# Side-chain changes in a minibinder for the hydroxylase IL0759

The target was the Fe2OG dioxygenase domain of the PKHD-type hydroxylase IL0759 from Idiomarina loihiensis.

Target sequence: QVARVTINRYQQGEYYGTHMDDSLMNGVRTDISFTLGLSPLSDFEGGELVIEDASGERSWRLGQGDILMYPSHYLHRVNPVTKGSRLAMIGWVQS

Starting minibinder, 64 residues: MPPETEELEPIIDGDDLTYFIPEVGIKVVLNPKKRKITMYDLKTGKEKSGQFPPKGEISLFKKN

Predicted complex (target, then binder):
Amino acid sequence: QVARVTINRYQQGEYYGTHMDDSLMNGVRTDISFTLGLSPLSDFEGGELVIEDASGERSWRLGQGDILMYPSHYLHRVNPVTKGSRLAMIGWVQS
Amino acid sequence: MPPETEELEPIIDGDDLTYFIPEVGIKVVLNPKKRKITMYDLKTGKEKSGQFPPKGEISLFKKN
């Protein structure tokens, strides 16, 4: 089951603070989140996706075609985009 | 300041859910039963796919 799919567009100065995703979207339980990078790494600075797990924080700069999948209940954030723009596709799936 | 967000609706073809992202020339097909995501770069014809991991794991698929 796929609960929801969105496109997120970050311009310079934009960020998303630490949060966990909703456990239910459109009547579908959200078990796994994915982020598919849509902007080449050359198009932006910053914009790291940071995920908190039992061992601490891990971060990724996702370029075009990079896919990160993670449990939807993990705390995560997107650091400020300091230059350019970051485009990503975000989805939530039931496992 | 939070990002701009746009919800996408899929084209449904059997078990496949297809999302078009024309501003970057990309098509994405999700198949929940096969636990598979496939990205198609419509400009180059290249494709890449990955499998969703078991619940509780982080998985990264890098473009090669």

None of these binders was made or tested in a laboratory, so every structure and every effect on binding is a prediction.

## K48R

The first variant put K48R into the starting design, our initial template, and ranked about the same. Lys48, on the binder's sixth strand, had donated a hydrogen bond to the backbone of target Gly65. Arginine kept the positive charge but only grazed that glycine, which suggests that the bond had been worth little. The template kept its lysine.

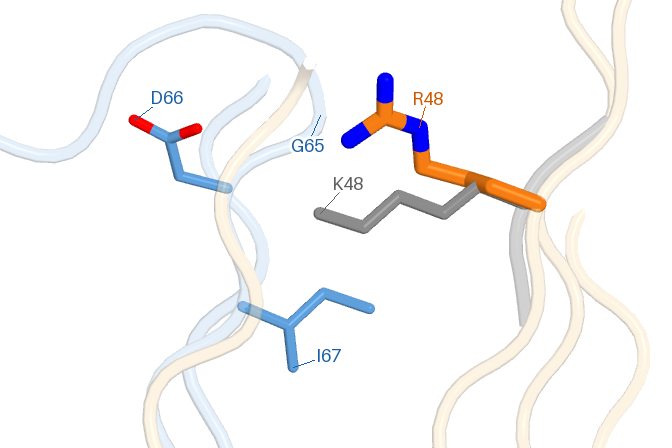
K48R near target Gly65, Asp66 and Ile67, with the old side chain in gray, the new one in orange and the target's residues in blue. These views use one predicted model apiece and draw its polar contacts as dashes; the text follows the consensus of the predictions, so the two can differ.

## T5S

With T5S, on the binder's first strand, computed binding held level. Thr5 had rested against target Thr6 and formed a hydrogen bond with target Asn8. Serine, a methyl group smaller, made only faint contact there, and the backbone hydrogen bond between binder Glu4 and target Arg9 disappeared as well. This stretch apparently tolerated some loosening. Thr5 stayed.

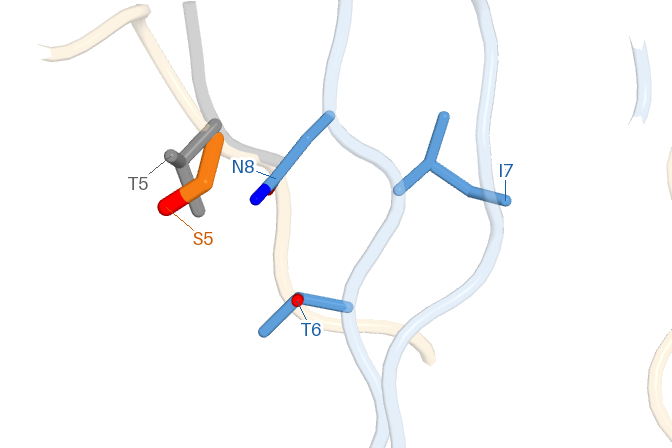
T5S beside target Thr6, Ile7 and Asn8.

## I58F

Next came I58F, in a binder loop, and it was predicted to improve binding. Isoleucine had touched target Trp60, Leu68, Tyr70 and Tyr74. Phenylalanine gave up Leu68, kept the aromatic neighbors, and reached target Ile51, Arg58 and Pro71.

Why might a ring suit this spot? Tryptophan, tyrosine and proline offer broad surfaces that a flat side chain can cover well. That packing probably outweighed the loss of a hydrogen bond between the backbone of binder Gly56 and target Tyr74. This variant became the template.

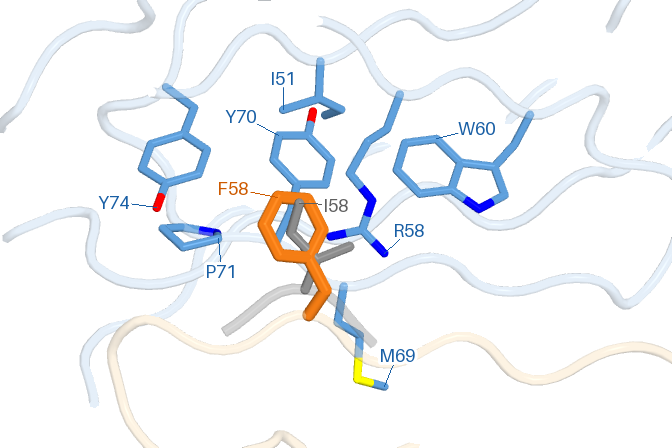
I58F among target Ile51, Arg58, Trp60, Tyr70, Pro71 and Tyr74.

## M39L

M39L changed the binder's fifth strand, and computed binding went up. Methionine had lain against target Leu36 and Gly65. Leucine kept both and added target Ile67, although binder Ile26 slipped away from target Gln64. Leucine is branched and less flexible than methionine, and it plausibly fitted more snugly between these aliphatic side chains. It joined Phe58 in the template.

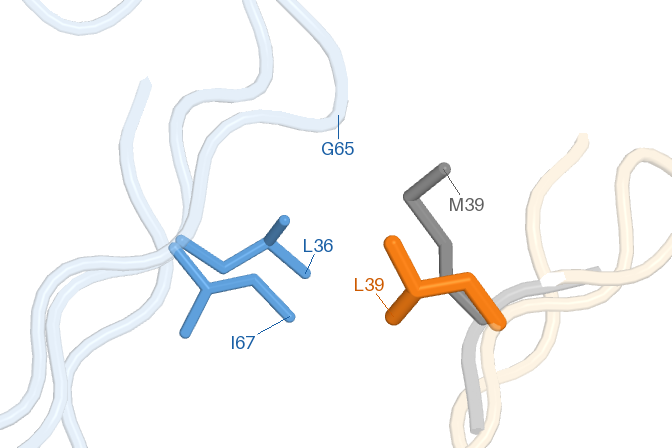
M39L with target Leu36, Gly65 and Ile67.

## L39E and E57I

A variant carrying both L39E and E57I ranked lower than the template. Glutamate at binder position 39 lost target Ile67 and only skimmed Leu36 and Gly65. In the binder loop, residue 57 hardly met target Met69, Tyr70 and Pro71, whichever side chain it carried.

The likelier cause was therefore the carboxylate, which is costly to strip of water beside a hydrophobic patch. Because the mutations came together, that remains an inference. Neither was carried forward.

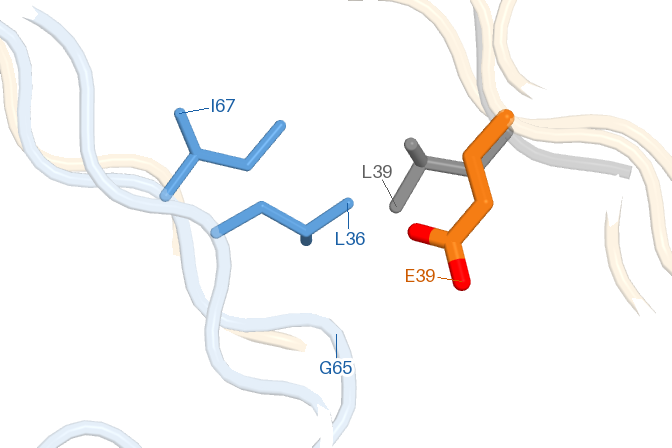
L39E with target Leu36, Gly65 and Ile67.

## E6S

Back on the first strand, E6S left predicted binding essentially unchanged. Binder Glu6 had made a backbone hydrogen bond with target Ile7 and a salt bridge with target Arg9, and serine retained only the backbone bond. Salt bridges often give little net gain because water competes for both charges, and this one seemed dispensable. The template stayed as it was.

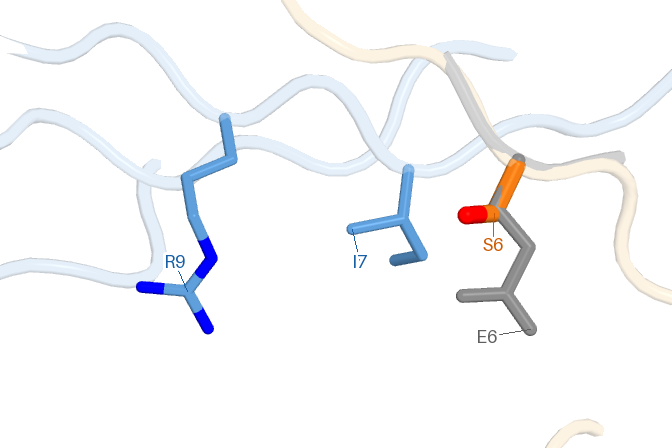
E6S alongside target Ile7 and Arg9.

## P3Y

P3Y, in the binder's N-terminal loop, was expected to hurt binding. Tyrosine met the same target residues as proline had: Asn8, Tyr10 and Tyr16. Elsewhere, binder Ile26 regained target Gln64, and binder Glu6 lost its salt bridge to target Arg9.

But we just saw that bridge go without penalty, so the contacts don't readily explain the result. Perhaps proline's rigid backbone helped to position the strand that follows. Pro3 was retained.

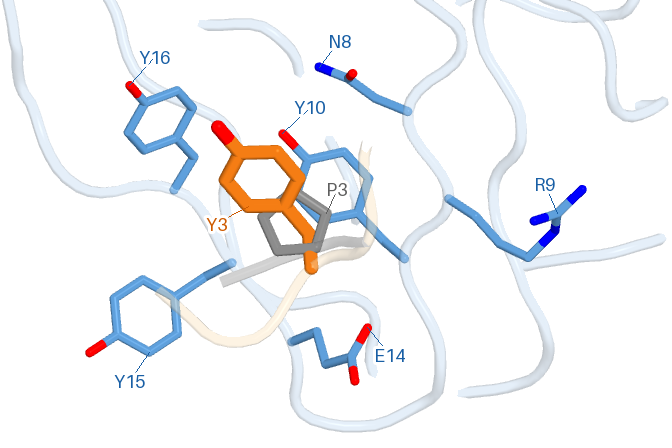
P3Y near target Asn8, Arg9, Tyr10 and Tyr16.

## E4T

The variant with E4T, on the first strand, ranked alongside the template. Glutamate and threonine both made a backbone hydrogen bond with target Arg9, an interaction that needs no particular side chain. Farther off, binder Lys63 gained contact with target Gly65, while binder Glu23 lost target Leu87. A negative charge at position 4 appeared unnecessary, but threonine offered no advantage and was not adopted.

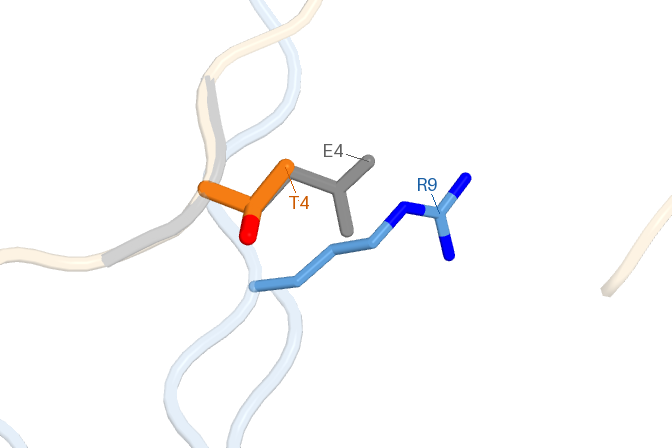
E4T next to target Arg9.

## V28I

When V28I was made on the binder's fourth strand, computed binding went down. Valine had touched target Met89, and isoleucine reached target Leu36 as well. Notice, though, what happened nearby: binder Leu39 lost target Ile67, the contact that had arrived with M39L. The extra carbon may have crowded a patch that was already well filled. The template kept Val28.

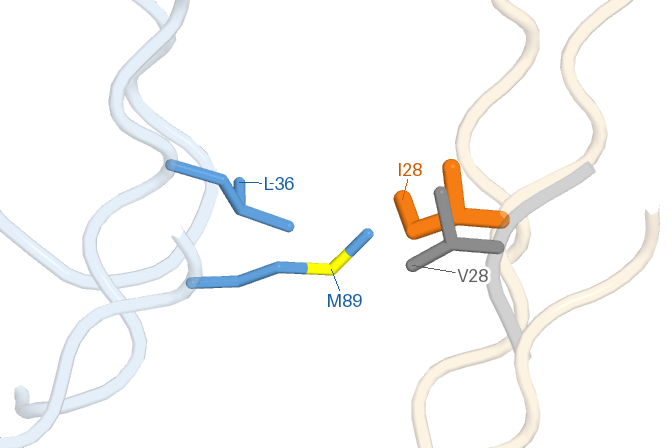
V28I with target Leu36 and Met89.

## L8I

L8I, just past the first strand, was predicted to make little difference to binding. Like leucine, isoleucine formed a backbone hydrogen bond with target Val5 and lay against target Val5 and Ile7. A few contacts shifted elsewhere, including a new hydrogen bond between binder Glu7 and target Asn26. Either isomer seemed able to cover this hydrophobic spot, and Leu8 remained.

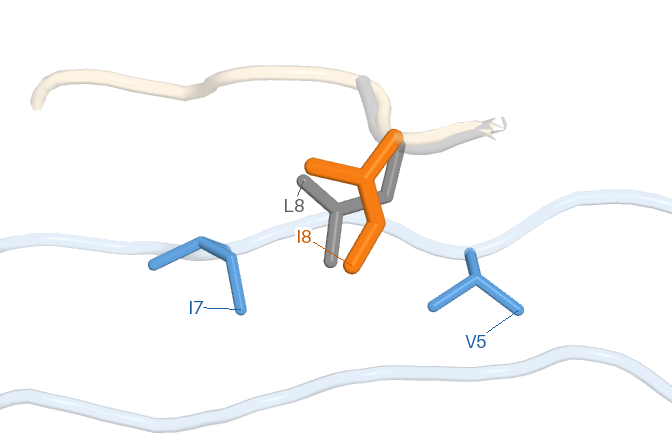
L8I beside target Val5 and Ile7.

## Y19M

On the binder's third strand, Y19M was predicted to impair binding. Methionine still reached target Val5 and Met89, as tyrosine had. The only loss was between binder Glu23 and target Leu87, a contact that E4T had also shed without consequence. The contacts thus leave the drop unexplained, although a broad, rigid ring may cover this surface better than a flexible chain. Tyr19 stayed.

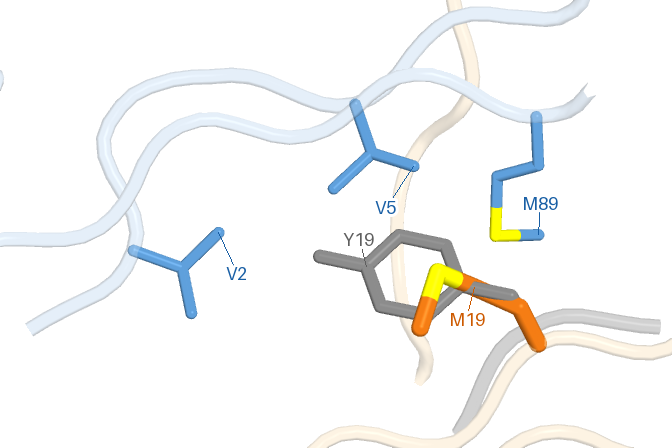
Y19M near target Val2, Val5 and Met89.

## K62R

After K62R, on the seventh strand, computed binding stayed about where it had been. Arginine preserved lysine's packing and salt bridge with target Asp66, and added a hydrogen bond to the backbone of target Arg61. Either positive side chain seemed to suit the aspartate, and the added bond may simply have replaced one with water. The template kept Lys62.

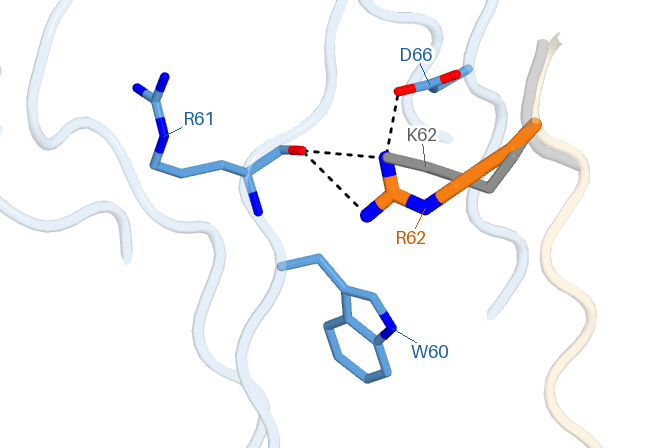
K62R with target Trp60, Arg61 and Asp66.

## E4Y and K63L

E4Y and K63L altered opposite ends of the binder chain, and together they were expected to help binding. Tyr4 kept the backbone hydrogen bond with target Arg9 and also leaned against that residue, as aromatic rings often do with arginine. In the C-terminal loop, the backbone of Lys63 had bonded to target Asp66. Leu63 instead settled against target Gly65 and paired with its backbone.

There were trades elsewhere. Binder Glu6 and Glu23 lost their salt bridges to target Arg9, binder Ile37 moved from target Phe34 to Met69, and binder Ile26 regained target Gln64. Closer packing may have outweighed the lost charge pairs, but neither mutation was tried alone, so neither can claim the credit. Both entered the template.

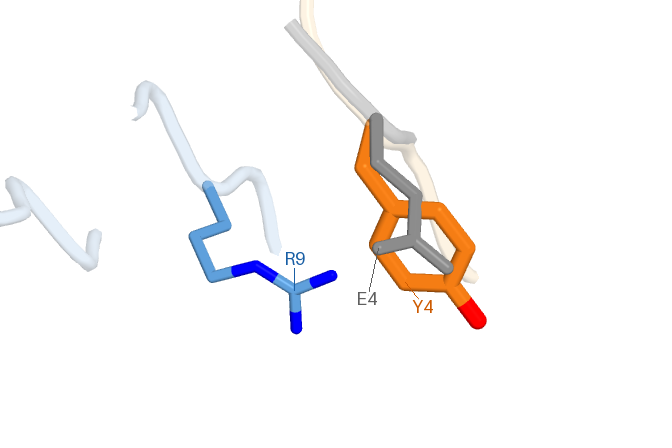
E4Y next to target Arg9.

## V24I and F58Q

With the loop mutations V24I and F58Q, the next variant ranked lower. Binder Ile24 kept valine's contact with target Leu38 and added target Leu87. Binder Gln58, however, held only target Tyr70, where phenylalanine had also covered Ile51, Trp60, Pro71 and Tyr74.

A polar amide is a poor substitute for a ring among such neighbors, so position 58 was the probable cause, in keeping with I58F. The effect of V24I alone stayed unknown, and both mutations were set aside.

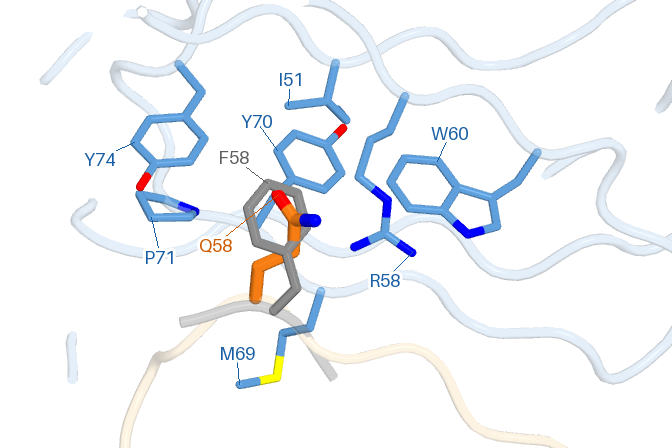
F58Q among target Ile51, Trp60, Tyr70, Pro71 and Tyr74.

## I21V

I21V, on the third strand, sent computed binding down. Binder Ile21 had spanned target Ile7, Leu38 and Met89, whereas valine reached only Ile7. Its neighbors loosened too: binder Tyr19 lost target Met89, and binder Val24 lost target Leu38. New contacts with target Phe34 elsewhere evidently did not compensate. The length of isoleucine seemed to hold this hydrophobic cluster together, and the template kept it.

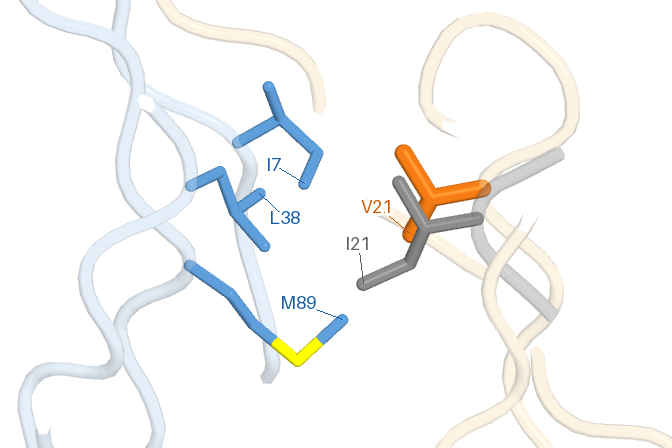
I21V with target Ile7, Leu38 and Met89.

## F61D

The variant with F61D, on the seventh strand, ranked far lower than the template. Binder Phe61 had done double duty, pairing its backbone with target Ile67 while its side chain covered target Ile67 and Met69. Aspartate lost all of this and formed a salt bridge with target Arg58 instead.

Replacing the ring with a small charged group probably upset the strand pairing along with the hydrophobic packing, which would account for the size of the drop. Phe61 was retained.

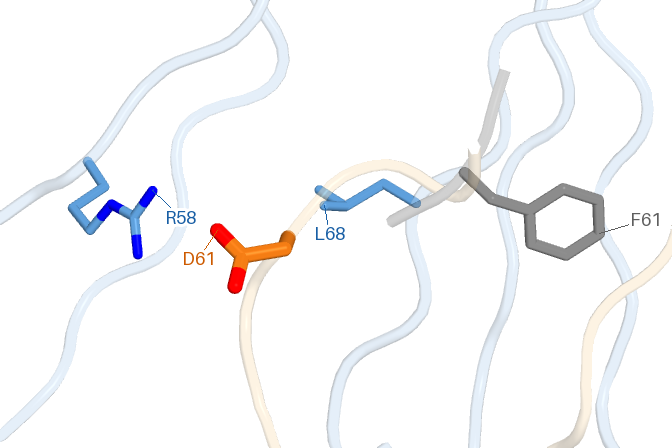
F61D with target Arg58 and Leu68, the old binder overlaid on the new pose.

## L60W

One residue back along that strand, L60W was predicted to impair binding. The binder's leucine had rested on target Leu68, and tryptophan extended to the target's Arg58 and Trp60 as well. Meanwhile binder Ile37 and Pro53 lost target Met69, and binder Arg35 lost its hydrogen bond to target Ser95, though contacts formed with target Phe34 and Gly65. The bulky indole may have nudged the binder into a poorer overall fit. Leu60 stayed.

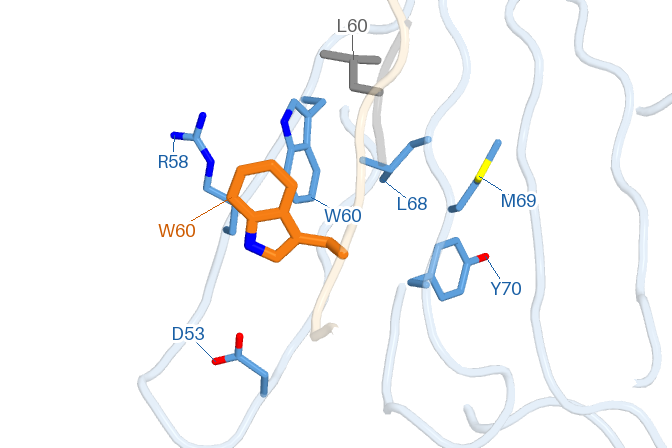
L60W near target Arg58, Trp60, Leu68 and Met69, the old binder overlaid on the new pose.

## The final design and what the target favors

The best design carried E4Y, M39L, I58F and K63L. It ranked far higher than the starting design, and its interface was predicted with confidence.

Final sequence: MPPYTEELEPIIDGDDLTYFIPEVGIKVVLNPKKRKITLYDLKTGKEKSGQFPPKGEFSLFKLN

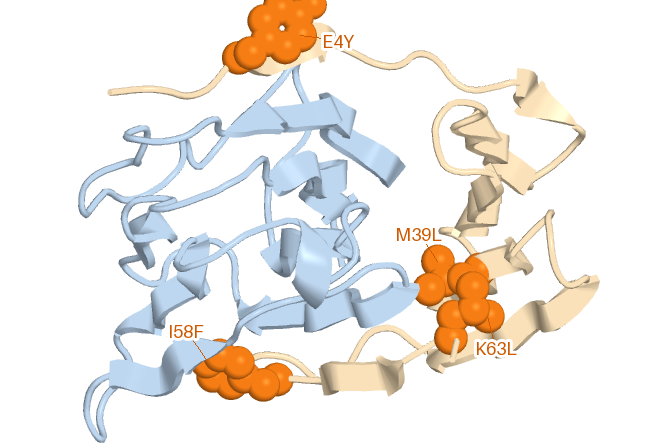
The whole final complex, with the target in pale blue, the binder in pale orange and the side chains changed by E4Y, M39L, I58F and K63L as orange spheres.

So what should we take away? The predictions favored a binder that paired its backbone with the target along two stretches: binder residues 4 to 8 with target Val5 to Arg9, and binder residues 59 to 63 with target Gly65 to Met69. Around the second stretch, they favored aromatic rings, with binder Phe61 over target Ile67 and Met69, and binder Phe58 among target Trp60, Tyr70 and Tyr74.

On the hydrophobic surface around target Val5, Ile7, Leu36 and Met89, shape appeared to matter. The preferred binder residues were tyrosine at 19, isoleucine at 21, the smaller valine at 28 and leucine at 39. Near the binder's ends, the predictions favored proline at 3 and the combination of Tyr4 and Leu63. The substitutions tried at binder positions 5, 6, 8, 48 and 62 made little difference.

Above all, the predictions argued against aspartate at binder position 61, and probably also against charged or polar groups at 39 and 58. They disfavored trimming Ile21 and adding bulk at 28 or 60. In these models, the target rewarded well-fitted hydrophobic side chains more than extra salt bridges or side-chain hydrogen bonds.